The target is a phosphotransferase from the Telluria group, possibly a single domain of it.

Target sequence: MTSVPPSPVFHVIDPAVLLEAAAGNQEIALLLSHTYIDSAPATYARLQQGLQLGDFSAIASQSHALKGMTMLIGAKELTSLLQEMEQAARQRQRLALAEQRLTVLYPAVFEEMQLSIAHSTPGNHA

Starting antibody Fv, numbered sequentially along each chain: VH: QVQLQQSGPELVRPGVSVKISCKGSGYITIYDYFHWVKQSHAESLEWIGVIQLENGNTNYNQKFKDKATMTVDISSSTAYLELARLTSEDSAIYYCARGRTPITFFNYWGQGTLVTVSS VL: DIVMTQTPKFLLVSAGDKVTITCKASQSIDRFLTWYQQKPGQSPKLLIYYTSYRRAGVPDRFTGSGYGTDFTFTISTVQAEDLAVYFCQQLYSNPLTFGGGTKVEIK

The structures and effects described here are computed predictions, plausible but unverified by measurement.

The first candidate changes VH Phe105 to Met. This CDR-H3 ring rests on the target's Val104, Pro107 and Ala108. What the substitution is predicted to do to binding is weaken it. Methionine only grazes Ala108, and VH Tyr31 loses its packing elsewhere on the target. A slender chain probably covers this nonpolar helical surface less well than a broad ring. The starting design remains the baseline.

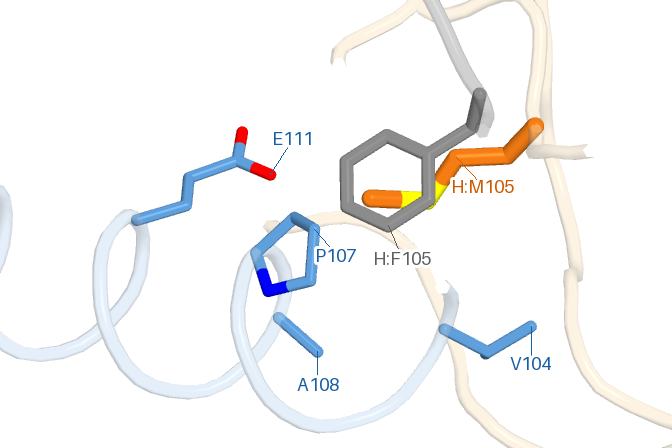
VH Phe105 to Met beside target Val104, Pro107 and Ala108, with the old side chain gray, the new one orange and target residues blue. These views use one predicted model apiece and draw its polar contacts as dashes; the description keeps to bonds found in a majority of the models.

The next substitution is VH Arg100 to Met, also in CDR-H3. The arginine lies against target Pro107 and Phe110 and hydrogen-bonds to Gln114. Computed for this candidate: much tighter binding to the target. Methionine gives up the hydrogen bond but keeps both packing partners and reaches target Tyr106. A flexible, uncharged side chain likely suits this hydrophobic patch because it avoids the cost of stripping water from a charge. VH Met100 enters the baseline.

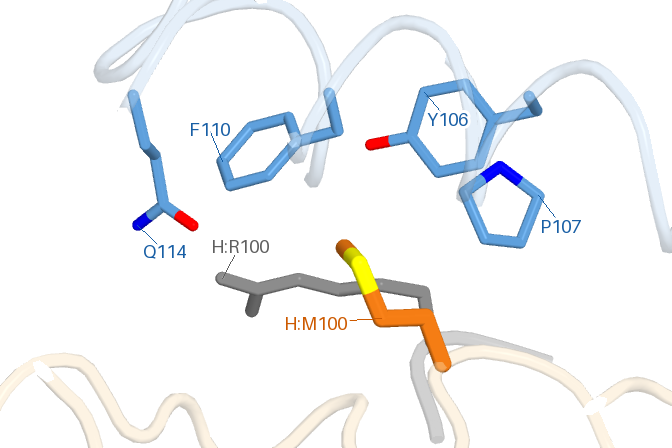
VH Arg100 to Met with target Tyr106, Pro107, Phe110 and Gln114.

One candidate combines VH Tyr31 to Glu with VH Thr101 to Ser. The tyrosine, in CDR-H1, covers target Pro41, Ala42 and Ala45. The threonine, in CDR-H3, touches target Tyr44, Thr103 and Pro107 and hydrogen-bonds to the Thr103 backbone. Modeling suggests that the binder loses a great deal of affinity. Glutamate retains only Ala45, while serine touches Thr103 and hydrogen-bonds to Tyr44. This pair alone cannot show which change is responsible, and it is not kept.

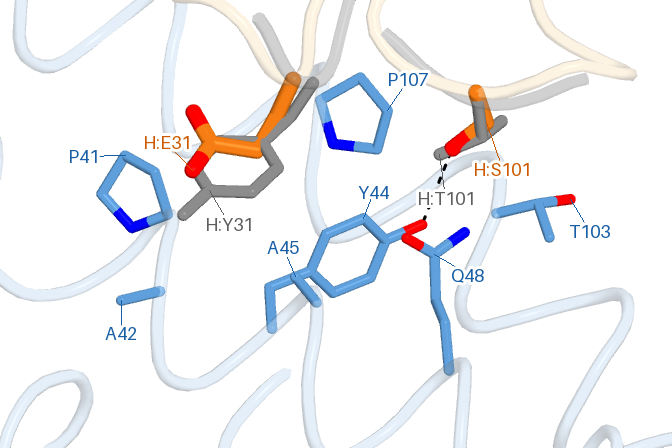
VH Tyr31 to Glu and VH Thr101 to Ser with target Pro41, Ala42, Tyr44, Ala45 and Thr103.

VH Thr101 to Ser is then made by itself, at the same site against target Tyr44, Thr103 and Pro107. Predicted engagement of the target intensifies. Serine no longer packs on Pro107, but it keeps the bond to the Thr103 backbone and adds one to Tyr44. Shedding a methyl group may let the hydroxyl settle into a better position. VH Ser101 joins the baseline. The preceding loss therefore points to VH Glu31, which probably places a charge where a nonpolar surface needs covering.

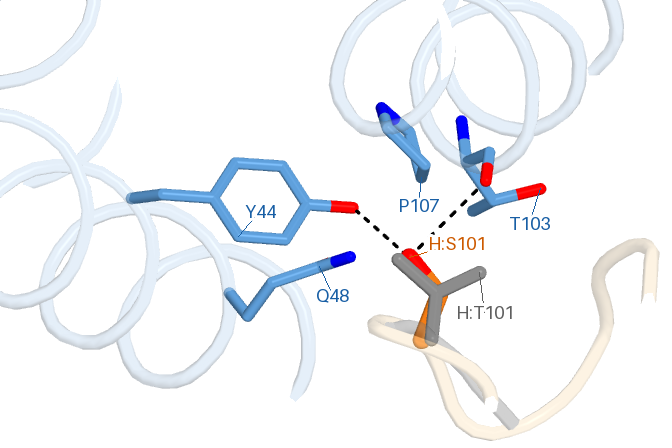
VH Thr101 to Ser with target Tyr44, Gln48, Thr103 and Pro107.

Another candidate pairs VH Phe105 to His with VL Phe32 to Ile. The first ring sits on target Val104, Pro107 and Ala108, and the second, in CDR-L1, on Gln100 and Arg101. If the binder takes on both, its engagement will likely be severely impaired. Histidine loses Ala108 and isoleucine loses Arg101. One site becomes more polar and the other gives up a flat aromatic face, so either could contribute. Both phenylalanines stay.

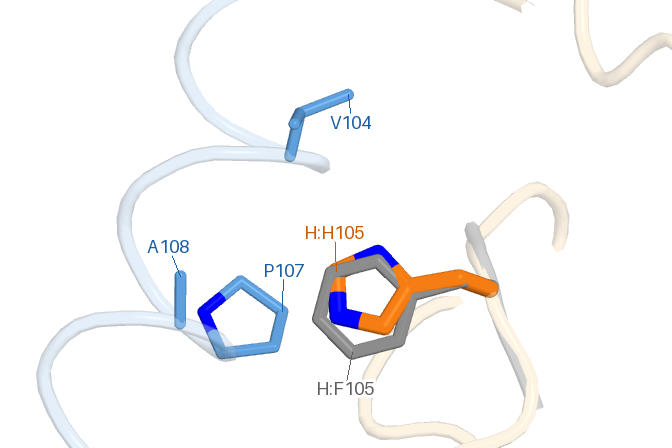
VH Phe105 to His with target Val104, Pro107 and Ala108.

VH Thr104 to Ala removes a hydroxyl from a CDR-H3 residue that hydrogen-bonds to the backbone of target Thr103. When it is introduced into the baseline, predicted binding is essentially unchanged. Alanine makes no lasting contact, and the neighboring VH Ser101 and VH Ile103 also lose their bonds to Thr103. New contacts, from VH Ser101 to target Gln48 and from VH Thr29 to target Pro41, may compensate. The baseline keeps threonine.

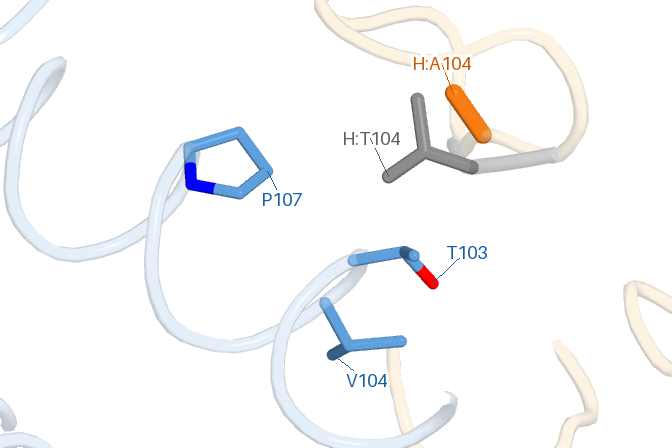
VH Thr104 to Ala with target Thr103, Val104 and Pro107.

VH Tyr27 to Phe alters a CDR-H1 ring that leans on target Ile37 and Gln114. The expected effect is to leave binding about as it is. Phenylalanine holds on to Ile37 and trades Gln114 for Phe110, suggesting that the hydroxyl adds little here. The substitution is not adopted.

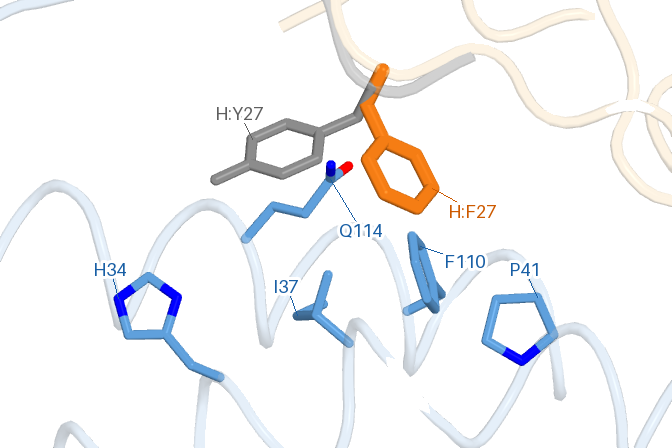
VH Tyr27 to Phe with target Ile37, Phe110 and Gln114.

VL Phe32 to Tyr adds a hydroxyl to the ring lying against target Gln100 and Arg101. Computed for this substitution: weaker binding. Tyrosine keeps both partners, adds Val104 and hydrogen-bonds to the Arg101 backbone, so its own contacts do not explain the decline. It may disturb its neighbors, since VL Tyr50 comes away from target Arg101 and VL Leu91 loses its backbone bond to target Gln100. Phenylalanine is retained.

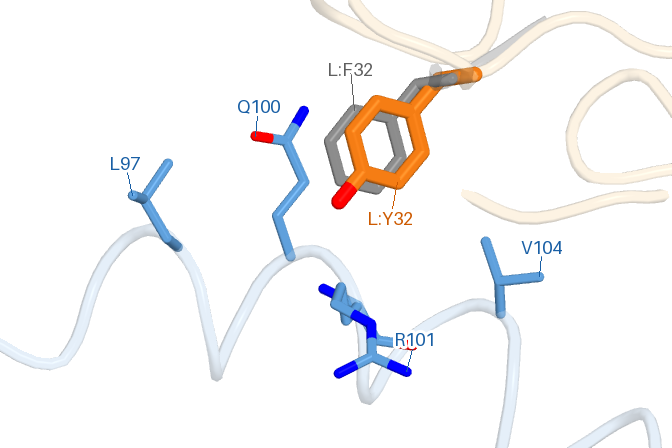
VL Phe32 to Tyr with target Leu97, Gln100, Arg101 and Val104.

VL Tyr50 to Val replaces a CDR-L2 residue that packs against target Arg101. In the model, the binder suffers a large loss of affinity. Valine merely brushes Val104, and contacts shift elsewhere, with VL Tyr53 losing its packing on target Glu77. An aromatic face is a good partner for arginine's long, flat-ended side chain, which valine is probably too short to reach. The baseline stands.

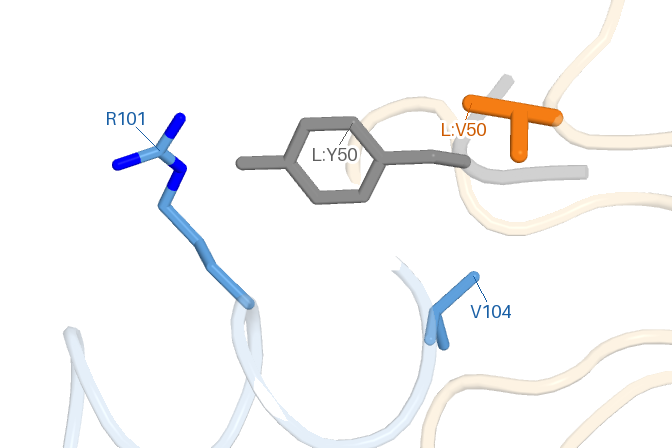
VL Tyr50 to Val with target Arg101 and Val104.

VH Ser101 to Pro changes the residue that hydrogen-bonds to target Tyr44 and the Thr103 backbone. Modeled engagement of the target wanes sharply. No reliable bound arrangement emerges, so the new contacts cannot be described. Proline lacks both a hydroxyl and a backbone NH, and its ring may force CDR-H3 out of shape. Serine remains.

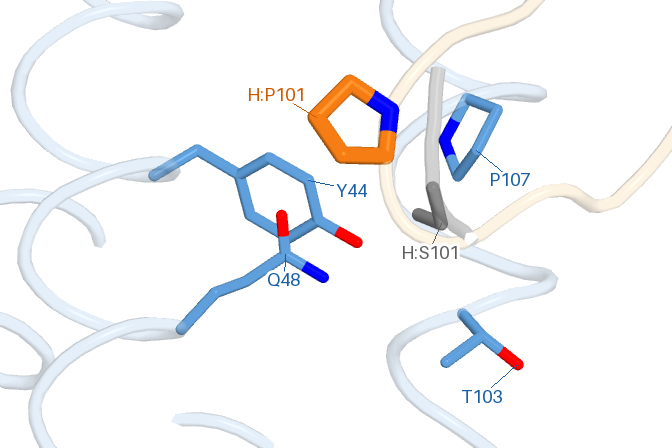
VH Ser101 to Pro with target Tyr44, Gln48, Thr103 and Pro107.

VH Thr104 to Ser returns to the other hydroxyl-bearing residue bonded to the backbone of target Thr103. With this change, engagement will likely be preserved at much the same level. Serine makes the same bond, and VH Pro102 picks up target Gln48. The methyl group appears dispensable, consistent with the tolerance for alanine. The baseline is unchanged.

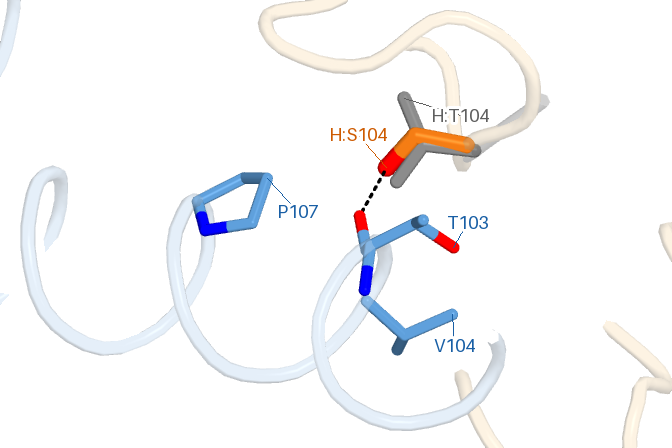
VH Thr104 to Ser with target Thr103, Val104 and Pro107.

VH Thr104 to Pro acts at the same contact with the backbone of target Thr103. When it is placed in the baseline, predicted binding is greatly weakened. The model finds no dependable way to seat the antibody. Because alanine is tolerated, the missing hydroxyl is an unlikely cause; the lost backbone NH or the restricted loop geometry is more plausible. Threonine is kept.

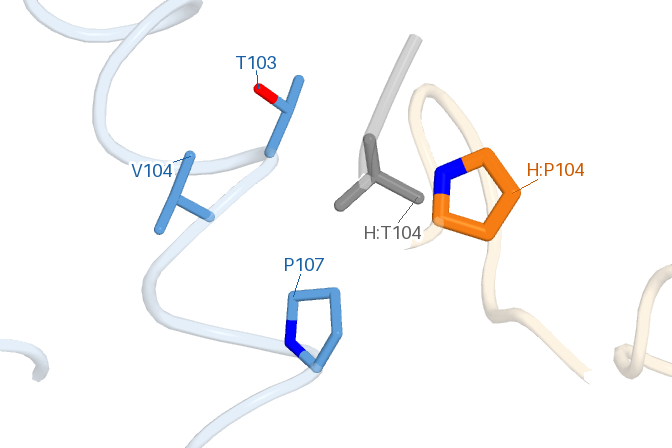
VH Thr104 to Pro with target Thr103, Val104 and Pro107.

VL Ala56 to Val enlarges a CDR-L2 residue that touches target Glu112. What this does to binding, by prediction, is leave it roughly where it was. Valine keeps Glu112 and also reaches Phe10 and Leu115. These extra contacts bring no clear benefit, perhaps because they lie at the edge of the interface. The substitution is not carried forward.

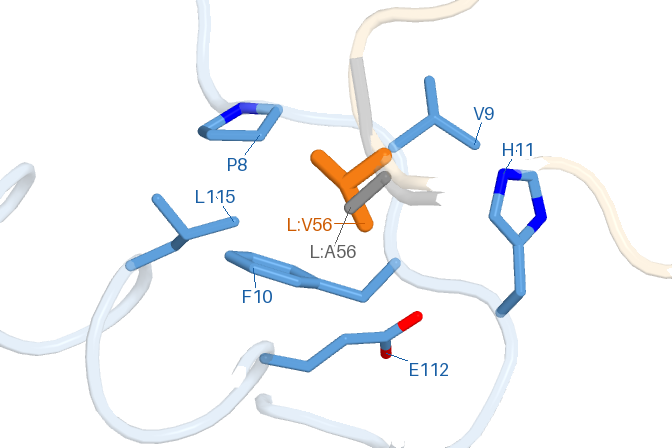
VL Ala56 to Val with target Phe10, Glu112 and Leu115.

A further candidate joins VH Gln52 to Tyr with VL Leu91 to Ile. The glutamine, in CDR-H2, has no persistent contact with the target, while the leucine, in CDR-L3, hydrogen-bonds through its backbone to target Gln100. Computed for the pair: tighter binding. Tyrosine only skims target Ala45, and isoleucine lightly touches Gln100 and Val104. Nearby, VL Phe32 gains packing on target Leu97, and VL Tyr92 on target Gln100. The benefit may come from a better fit of these neighbors, but neither substitution can be credited alone. Both enter the baseline.

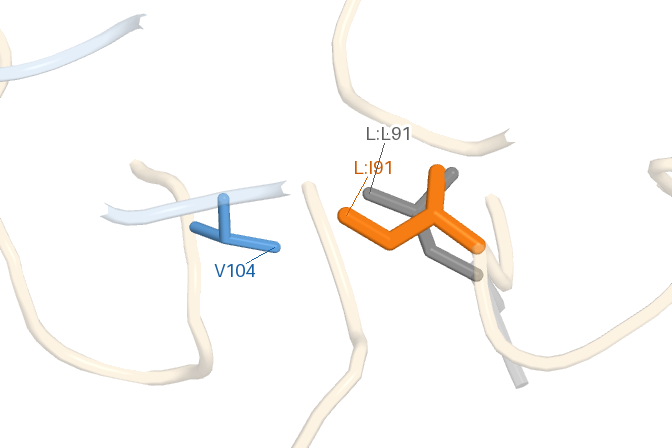
VL Leu91 to Ile with target Val104.

VH Met100 to Phe is tested together with VL Tyr92 to Lys. The methionine rests on target Pro107 and Phe110. The tyrosine, in CDR-L3, packs on target Gln100 and bonds to it through its own backbone. Modeling indicates a steep drop in affinity. Yet phenylalanine adds Tyr106, and lysine adds a hydrogen bond to Gln100. Losses appear elsewhere: the bonds from VH Ser101 to target Thr103 and from VH Asn107 to target Glu111, and the packing of VL Tyr50 on target Arg101. A rigid ring might displace CDR-H3, or a new positive charge might sit poorly near Arg101, but the two effects cannot be separated. Neither change is kept.

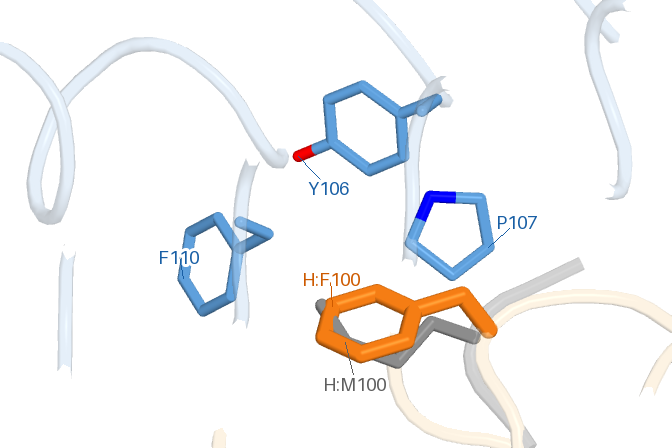
VH Met100 to Phe with target Tyr106, Pro107 and Phe110.

VH Tyr31 to Phe removes the hydroxyl from the ring covering target Pro41, Ala42 and Ala45. Engagement of the target is predicted to persist largely unchanged. Phenylalanine keeps all these partners, unlike the earlier glutamate, suggesting that the ring is what matters. The baseline retains tyrosine.

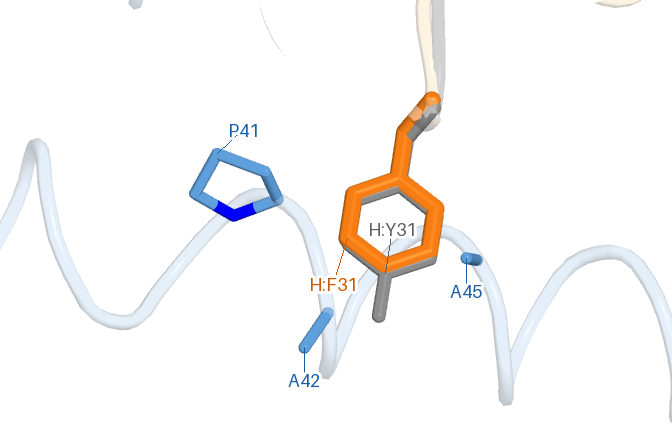
VH Tyr31 to Phe with target Pro41, Ala42 and Ala45.

The best design overall carries VH Arg100 to Met, VH Thr101 to Ser, VH Gln52 to Tyr and VL Leu91 to Ile. It is predicted to bind far better than the starting antibody, and its interface is modeled with confidence.

Final sequence: VH: QVQLQQSGPELVRPGVSVKISCKGSGYITIYDYFHWVKQSHAESLEWIGVIYLENGNTNYNQKFKDKATMTVDISSSTAYLELARLTSEDSAIYYCARGMSPITFFNYWGQGTLVTVSS VL: DIVMTQTPKFLLVSAGDKVTITCKASQSIDRFLTWYQQKPGQSPKLLIYYTSYRRAGVPDRFTGSGYGTDFTFTISTVQAEDLAVYFCQQIYSNPLTFGGGTKVEIK

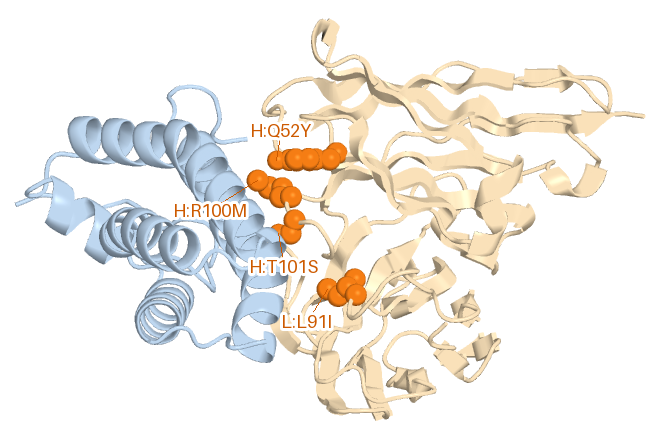
The whole final complex, with the target pale blue, the binder pale orange and the side chains that differ from the start as orange spheres.

Against this target, the predictions favor uncharged, mostly aromatic side chains laid across its helices, with CDR-H3 at the center. Methionine at VH 100 suits target Pro107 and Phe110, and phenylalanine at VH 105 suits Val104, Pro107 and Ala108. Serine at VH 101 is preferred for bonding to target Tyr44 and Thr103, while VH 104 accepts threonine, serine or alanine. Either tyrosine or phenylalanine serves at VH 27, against target Ile37, and at VH 31, against Pro41, Ala42 and Ala45.

Around target Gln100 and Arg101, the predictions favor phenylalanine at VL 32 and tyrosine at VL 50, and they support VL Ile91 as a pair with VH Tyr52. The best design also retains VL Tyr92 against target Gln100, VL Tyr53 bonded to target Glu77, and a salt bridge from VL Arg55 to target Glu111, though none is tested alone.

The predictions disfavor charge on the nonpolar patches facing VH 31 and VH 100, proline at VH 101 or VH 104, non-aromatic replacements for VH Phe105 or VL Tyr50, and an added hydroxyl at VL 32. An extra contact is no guarantee of stronger predicted binding, especially when neighboring residues lose theirs.